# Reading a Toxin's Surface: Binder Mutations, Round by Round

## Two sequences and a site

The target is a RelE/ParE family toxin from *Bilophila*, the toxin half of a type II toxin-antitoxin system. The binder is an 87-residue minibinder.

Target sequence: MSADQYYKVNWLRLALRDMREIATYIAQDSPKAGKAVVERIWQEGQRLCSLADRGRPGRVPGTRELVLDGLPYFLAYRVKGRTVQILRVIHTSRQWPLQ

Starting binder sequence: KKKLRELFDFYEDKFEDLLDDFEDVDDDDDVDDFASKASELAFEFFVAFLDYFDDDDDDDDDDDDDFKAFAKIWDRLSDRLEEALRR

Structure prediction before any mutation:
Amino acid sequence: MSADQYYKVNWLRLALRDMREIATYIAQDSPKAGKAVVERIWQEGQRLCSLADRGRPGRVPGTRELVLDGLPYFLAYRVKGRTVQILRVIHTSRQWPLQ
Amino acid sequence: KKKLRELFDFYEDKFEDLLDDFEDVDDDDDVDDFASKASELAFEFFVAFLDYFDDDDDDDDDDDDDFKAFAKIWDRLSDRLEEALRR
């Protein structure tokens, strides 16, 4: 992995909504904890700018999945050109793909 | 920071500036830059909102109303950004 392979990170609308729902749920008990969790998710997703191949091949063809250490979430994302598109933030106990 | 109205006004102004900048965008790479910047701004707004709730001894009886107000603004701005990206 080299500094020349930097990707833009684009959080798609559903991924941003997933983060809002996660943080809102946690913030009902602890606003500080809700903030900490969503900041951690954001930081891990942003690191895909230089670590785009770190996630495992995803359950949905054409996607990858990054399990977030210490959190019960994974990111579903794909690489399109020079952009990492983060599609969803999913609780690891939920059925994926969702339908 | 104590007033939600000032926080909402601040980020709505920032989103309006971003949307104005996008009107000049005509290149696929620049569209991707805009989308990335929009997601960064949305995240900043959300963190600033959660910071508002991170007051010590915060027994606000309006917590549910504040989350509803934020969700309304969030949905409106998200709709505007999505509409802009479709053109």

Every structure and every verdict on binding below is computed; none has been tested in the laboratory.

The site on the target combines two helices, which include Arg13 to Thr24 and Ala27 to Trp42, with a strand edge at Lys8 to Trp11 and nearby Thr83. Positive side chains (Lys8, Arg13, Arg17, Arg20, Lys32, Lys35) sit among greasy ones (Leu16, Met19, Ala23, Val38, Trp42). The binder meets it with its helix 2, its helix 3 and the loop between them. Each round changes the working design, meaning the best one so far.

## Helix 3 beside target Arg13

Suppose Ala71Thr + Ser78Leu were present. Would this binder become a poorer binder of the target? No, a much better one, by prediction, and both mutations are carried forward. Both positions are on helix 3. Ser78 packs on target Arg13; Leu78 keeps that contact and adds target Leu16. Residue 71 only grazes target Arg20 before and after. Leucine's greasy surface probably suits Leu16 better than serine's small polar group, though the two mutations are not tested apart.

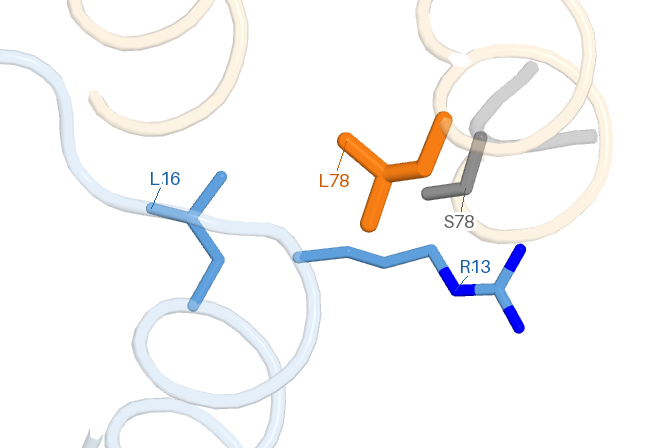
Ser78Leu close up, with the old side chain in gray, the new one in orange, and target Arg13 and Leu16 in blue. Here and below, any dashes link polar atoms that lie close in one sampled model; some don't hold up in repeat predictions, and the text doesn't count them.

## Helix 2 along the strand edge

Give a verdict on Asp32Glu + Ser36Ile + Asp61Pro + Asp63Lys: tighter, looser, or same binding? Tighter, the model predicts, and all four join the working design. On helix 2, Ser36 hydrogen-bonds to the backbone of target Val9, while Ile36 packs on Lys8, Val9 and Asn10. Glu32 keeps Asp32's hydrogen bond to Thr83 and also packs on it. At the start of helix 3, Lys63 gains hydrogen bonds to the backbone of target Ala27 and Gln28. Residue 61, in the loop, touches nothing steadily. Isoleucine's larger greasy surface may help cover the strand, but the credit is shared.

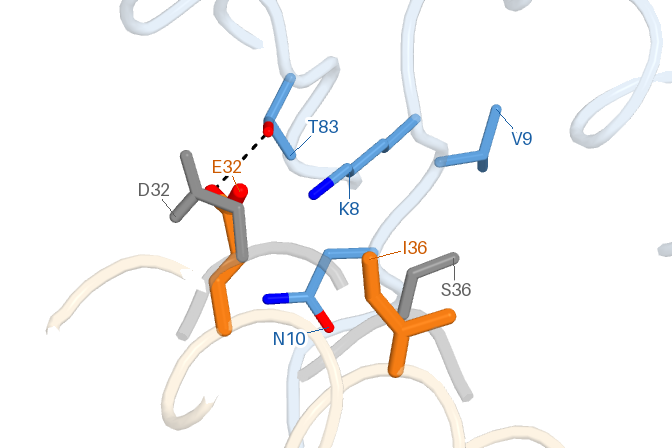
Ser36Ile and Asp32Glu beside target Lys8, Val9, Asn10 and Thr83.

I need a binder at least as good as the working design. Does the Ala35Pro + Ser39Ile + Lys63Glu variant clear that bar? No, it is predicted to fall far short, so the working design stands. Ile39 packs on target Trp11, Leu16 and Trp42, more than Ser39 reaches, but loses serine's hydrogen bond to the backbone of Trp11. Glu63 loses both of Lys63's hydrogen bonds, and Pro35 drops a faint touch on Asn10. Proline fits poorly inside a helix, which may be part of the trouble.

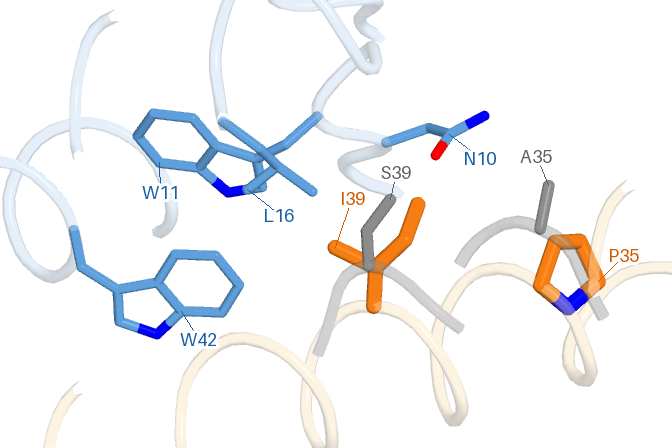
Ser39Ile and Ala35Pro beside target Asn10, Trp11, Leu16 and Trp42.

Suppose Ala35Leu + Lys37Glu were present. Would this binder become a poorer binder of the target? Yes, a poorer one, according to the prediction, and neither mutation is kept. Leu35 still only brushes target Asn10, and residue 37 has no steady contact in either form. The differences lie elsewhere: Ser39 loses its hydrogen bond to the Trp11 backbone, Phe43 loses Met19, and Asp75 loses its salt bridge with Arg17. The bulkier leucine may shift the helix slightly, but the contacts do not prove it.

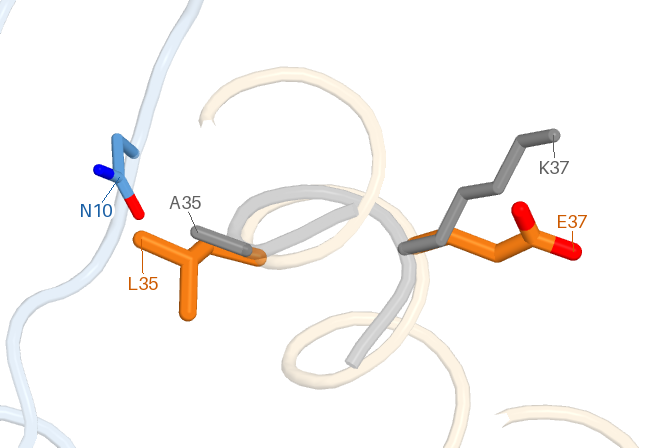
Ala35Leu and Lys37Glu, with target Asn10 drawn.

Give a verdict on Ile36Arg + Phe43Trp + Leu50Phe: tighter, looser, or same binding? Looser, as modelled, and the working design is unchanged. Trp43 keeps all of Phe43's partners (target Met19, Val38, Glu39 and Trp42), and Phe50 adds Ala23 to Lys35. Arg36, however, keeps only Lys8 and gives up Val9 and Asn10. A positive side chain facing a positive lysine is a likely weakness, although the three mutations come together.

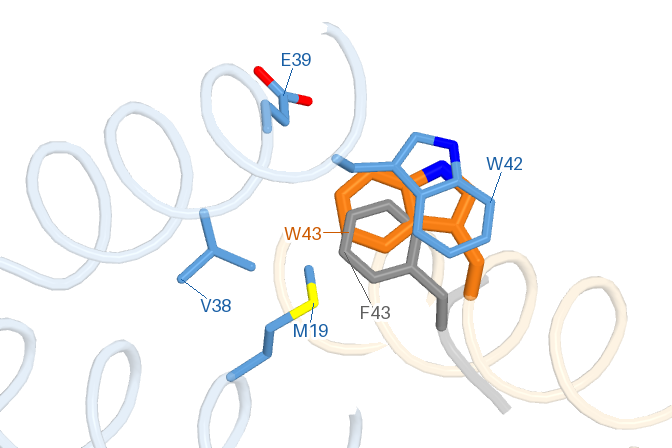
Phe43Trp beside target Met19, Val38, Glu39 and Trp42.

## The loop and the two helices it joins

I need a binder at least as good as the working design. Does the Glu32Pro + Asp55Leu + Phe67Glu + Asp79Leu variant clear that bar? No, it is expected to fall well below it, and nothing is carried forward. Pro32 loses target Thr83. In the loop, Asp55 has hydrogen bonds to Ser30 and to the backbone of Lys32; Leu55 has no steady contact. On helix 3, Glu67 only grazes Thr24, where Phe67 packs on Thr24 and Ala27. Leu79 packs on Arg13 but loses Asp79's salt bridge with Arg17, as an uncharged side chain must. No single mutation can be blamed.

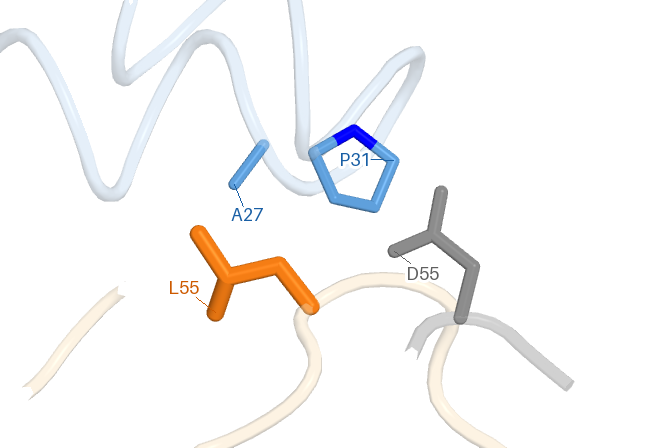
Asp55Leu near target Ala27 and Pro31, with the old binder laid onto the new pose.

Suppose Asp33Glu + Ile36Val + Phe43Tyr + Phe46Trp were present. Would this binder become a poorer binder of the target? Yes, a far poorer one, the prediction says, so the working design remains. All four sit on helix 2. Trp46 adds target Met19 and Val38 to Phe46's Arg20 and Ala23, so more contact does not rescue the variant. Glu33 barely touches Lys8, where Asp33 forms a salt bridge. Tyr43 loses Met19, and Val36 keeps Asn10 but loses Lys8 and Val9. Valine's smaller side chain may cover too little of the strand.

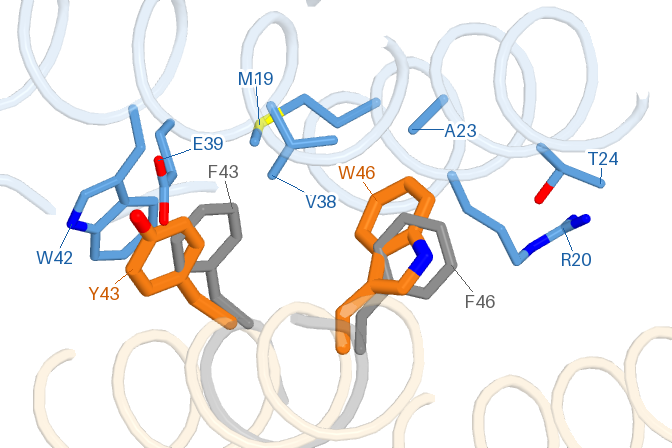
Phe46Trp and Phe43Tyr among target Met19, Arg20, Ala23, Thr24, Val38, Glu39 and Trp42.

Give a verdict on Asp33Ser + Ala35Arg + Asp55Glu: tighter, looser, or same binding? Much looser, in the model's estimate, and all three are dropped. Ser33 loses the salt bridge with target Lys8, while Arg35 gains packing on Asn10. Glu55 keeps Asp55's charge but none of its contacts with Ser30 and Lys32. The longer side chain may simply not fit there, though the round cannot say which mutation costs most.

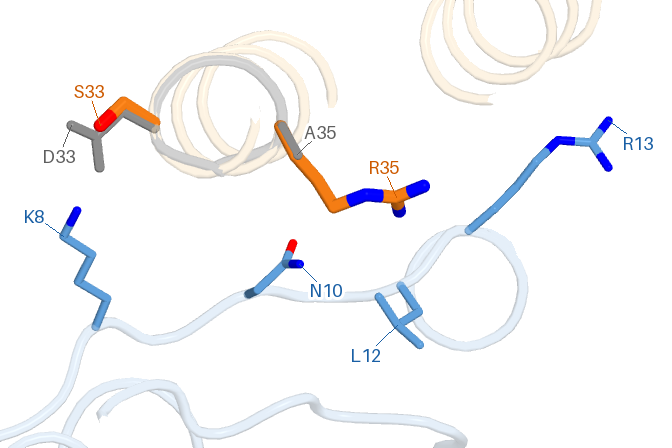
Ala35Arg and Asp33Ser beside target Lys8, Asn10, Leu12 and Arg13.

I need a binder at least as good as the working design. Does the Ile36Val + Ser39Thr + Leu50Asp + Glu82Gly variant clear that bar? No, the prediction puts it far short, and the working design is kept. In that design, Ile36 covers the strand edge, Ser39 packs on target Trp11, Leu50 packs on Lys35, and Glu82 has a salt bridge with Arg13. The variant yields no trustworthy placement on the target, so its new contacts cannot be read. Lost greasy surface at positions 36 and 50 is one possible cause.

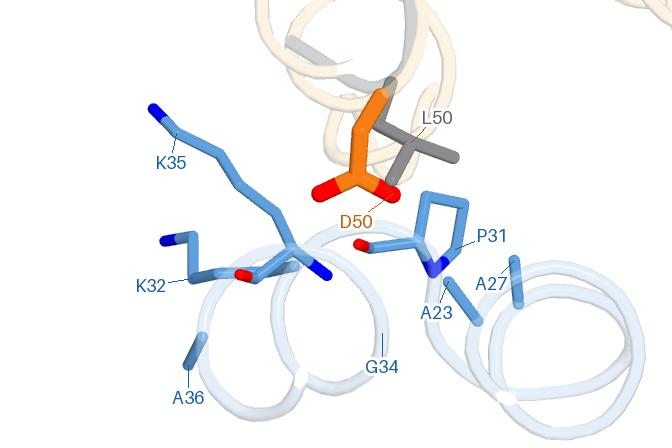
Leu50Asp near target Ala23, Ala27, Pro31, Lys32, Gly34, Lys35 and Ala36, with the variant laid onto the earlier design's pose.

Suppose Val31Gln + Asp56Asn + Glu82Ala were present. Would this binder become a poorer binder of the target? Yes, a poorer one, by prediction, and the working design holds. Residues 31 and 56 have no steady target contact in either form. At the end of helix 3, Ala82 still packs on target Arg13 but loses Glu82's salt bridge. Alanine has no charge to offer the arginine, the likeliest reason, though Glu82Ala is not tested alone.

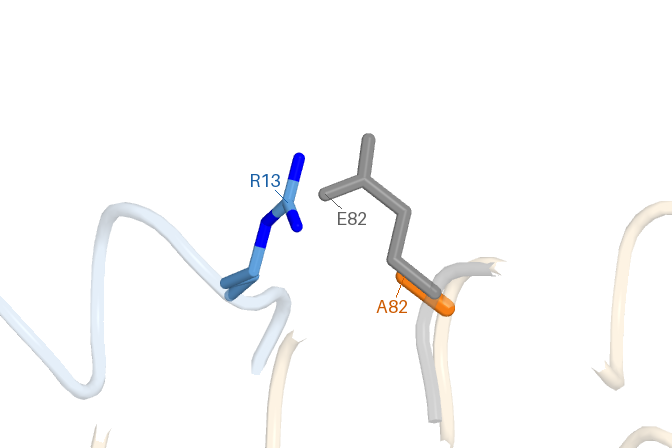
Glu82Ala beside target Arg13.

Give a verdict on Phe46Leu + Phe53Arg: tighter, looser, or same binding? About the same, as predicted, so neither is adopted. Leu46 packs on target Met19, Arg20 and Ala23, one more partner than Phe46 has. In the loop, Arg53 packs on Pro31 just as Phe53 does. Ser39 and Lys63 each lose a hydrogen bond to the target's backbone. Leucine and phenylalanine are both greasy, which may be why either is tolerated at 46.

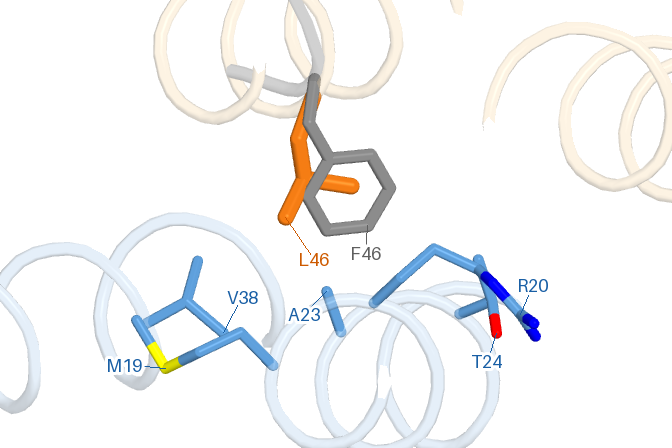
Phe46Leu among target Met19, Arg20, Ala23, Thr24 and Val38.

I need a binder at least as good as the working design. Does the Glu32Asn + Leu50Trp + Asp55Ala + Trp74Asp variant clear that bar? No, it is computed to be far worse, and all four are discarded. Asn32 keeps both contacts with target Thr83. Trp50 gains Ala23, Ala27 and a hydrogen bond to the Pro31 backbone, and keeps Lys35. Against that, Ala55 loses Ser30 and Lys32, and on helix 3 Asp74 trades Trp74's packing on Leu16, Arg17 and Arg20 for a salt bridge with Arg20. A small charged group is probably a poor neighbor for Leu16, but the losses are not separated.

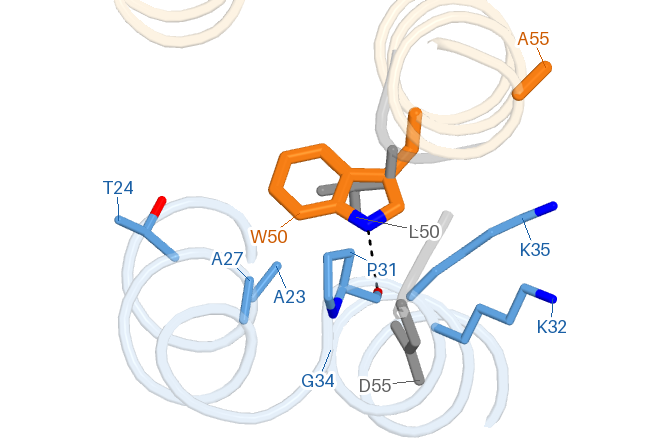
Leu50Trp and Asp55Ala near target Ala23, Thr24, Ala27, Pro31, Lys32, Gly34 and Lys35.

## Around target Arg20

Suppose Asp30Glu + Phe46Leu + Trp74Phe were present. Would this binder become a poorer binder of the target? No, a better one, the model predicts, and all three enter the working design. Leu46 again packs on target Met19, Arg20 and Ala23. Phe74 keeps Arg20 but gives up Leu16 and Arg17, while residue 30 has no steady contact. Lys63 and Phe67 both gain packing on Gln28. Phenylalanine keeps an aromatic face for Arg20 with less bulk, which may help. Still, the contacts do not fully explain the gain, and Phe46Leu was merely level when paired with Phe53Arg.

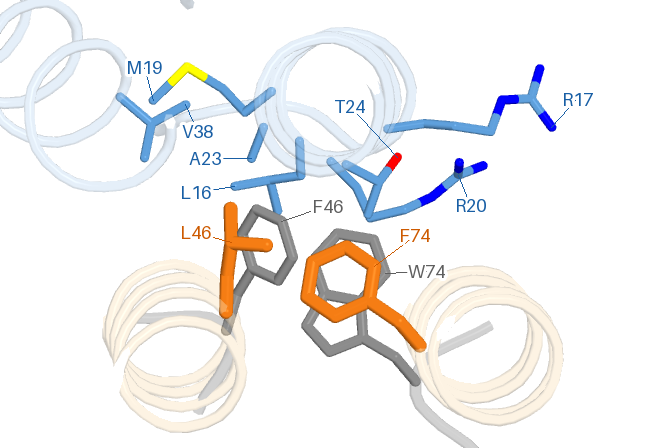
Phe46Leu and Trp74Phe among target Leu16, Arg17, Met19, Arg20, Ala23, Thr24 and Val38.

Give a verdict on Phe53Arg + Asp57Ile: tighter, looser, or same binding? The same, near enough, in the prediction, so the working design stays as it is. Arg53 packs on target Pro31 as Phe53 does, and residue 57 touches nothing steadily in either form. Asp55 loses its contacts with Ser30 and Lys32, yet the verdict does not move. Those contacts may therefore matter less than they appear to.

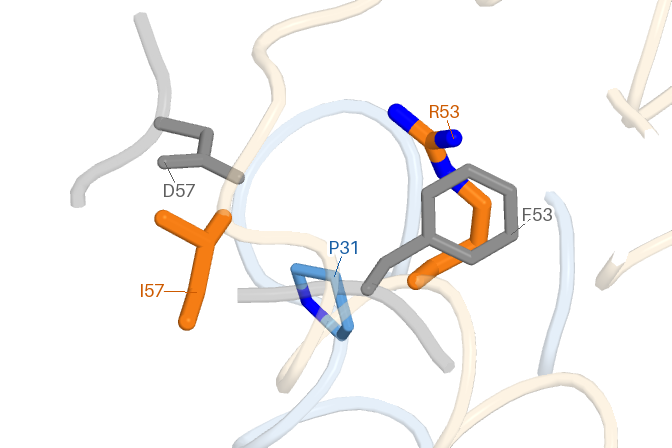
Phe53Arg and Asp57Ile, with target Pro31 drawn.

## Both ends of the interface

I need a binder at least as good as the working design. Does the Glu32Arg + Asp33Ser + Asp64Ser variant clear that bar? Yes, it is predicted to match it, but without a gain it is not adopted. Arg32 barely touches target Thr83, Ser33 loses the salt bridge with Lys8, and Ser64 loses a faint touch on Gln28. With so much given up at no predicted cost, the polar contacts at this end probably contribute little.

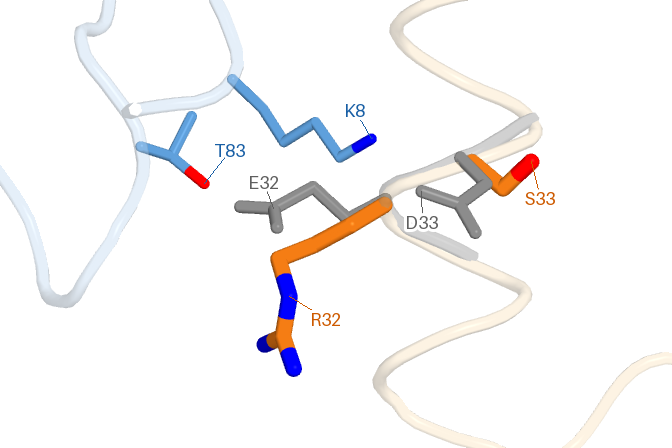
Glu32Arg and Asp33Ser beside target Lys8 and Thr83.

Suppose Asp33Tyr + Glu40Leu + Leu78Glu were present. Would this binder become a poorer binder of the target? Yes, a poorer one, as modelled, and the working design is retained. Tyr33 loses target Lys8, though Glu32 picks up a salt bridge with it. Leu40 barely touches Trp42, on which Glu40 packs. Glu78 keeps Arg13 and Leu16 but loses Arg17. A charged side chain is probably a worse match for Leu16 than leucine is, though the mutations are not separated.

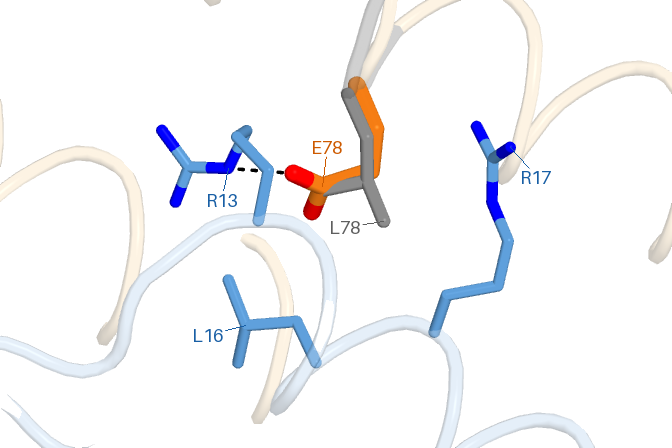
Leu78Glu beside target Arg13, Leu16 and Arg17.

Give a verdict on Glu32Asp + Phe53Arg + Phe67Tyr + Glu82Asp: tighter, looser, or same binding? About the same, by prediction, so no change is made. Tyr67 keeps Phe67's packing on target Thr24, Ala27 and Gln28 and adds a hydrogen bond to the Ala27 backbone. Asp82 gains a salt bridge with Arg13. Meanwhile Asp32 barely touches Thr83, and Asp55 again loses Ser30 and Lys32. The gains and losses may simply offset.

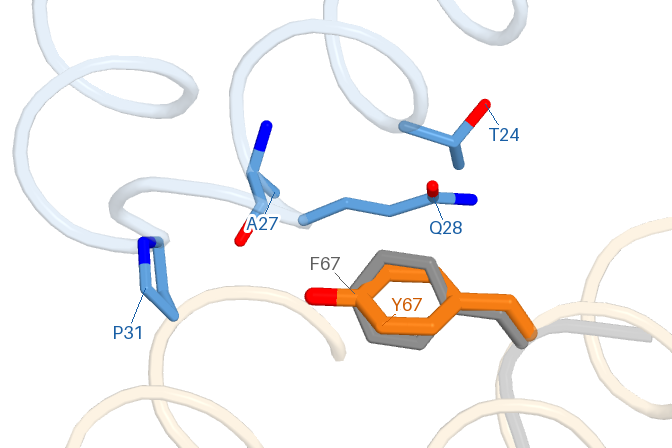
Phe67Tyr beside target Thr24, Ala27, Gln28 and Pro31.

## What this target wants from a binder

The best design overall is the one that takes in Asp30Glu + Phe46Leu + Trp74Phe on top of the earlier gains. It is predicted to be far better than the start.

Final binder sequence: KKKLRELFDFYEDKFEDLLDDFEDVDDDDEVEDFAIKASELAFEFLVAFLDYFDDDDDDDPDKDDDFKAFTKIFDRLLDRLEEALRR

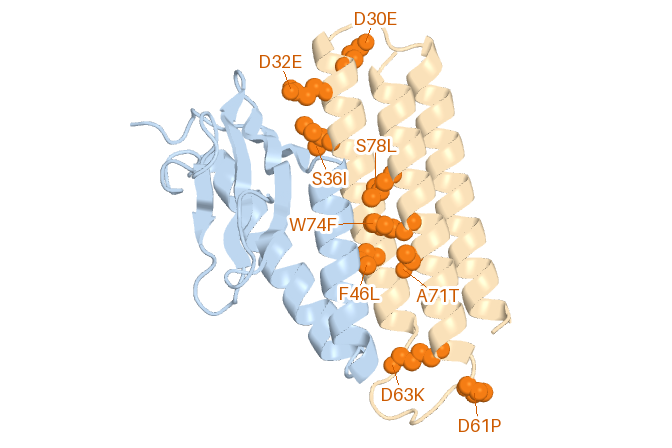
The whole final complex, with the target in pale blue, the binder in pale orange, and the side chains that differ from the start as orange spheres.

The predictions favor a greasy spine on helix 2. Position 36 wants isoleucine over the strand edge; arginine and valine there appear only in weaker variants. Position 43 looks best as phenylalanine, position 46 accepts leucine or phenylalanine, and position 50 does best as leucine. Since larger aromatics at 43, 46 and 50 come only in losing combinations, extra contact is no guarantee of a gain. Position 35, close to the strand, is best left as alanine.

On helix 3, the predictions favor leucine at 78 against target Leu16 and the neighboring arginines, an aromatic at 74 on Arg20, and phenylalanine or tyrosine at 67. An acid at 82 suits Arg13, and either glutamate or aspartate serves. Lysine at 63 can hold the backbone of Ala27 and Gln28.

Some positions are more forgiving. Position 53 takes phenylalanine or arginine, and changes at 32 and 33 can be neutral. Aspartate at 55 is the prudent choice, because every replacement sits in a much weaker variant, yet its contacts can vanish without predicted cost.

What to avoid, then, is proline within helix 2, acids in place of greasy residues at 50, 67, 74 and 78, and the loss of negative charge near Arg13. Most of these warnings come from mutations made together, so they are leanings rather than rules.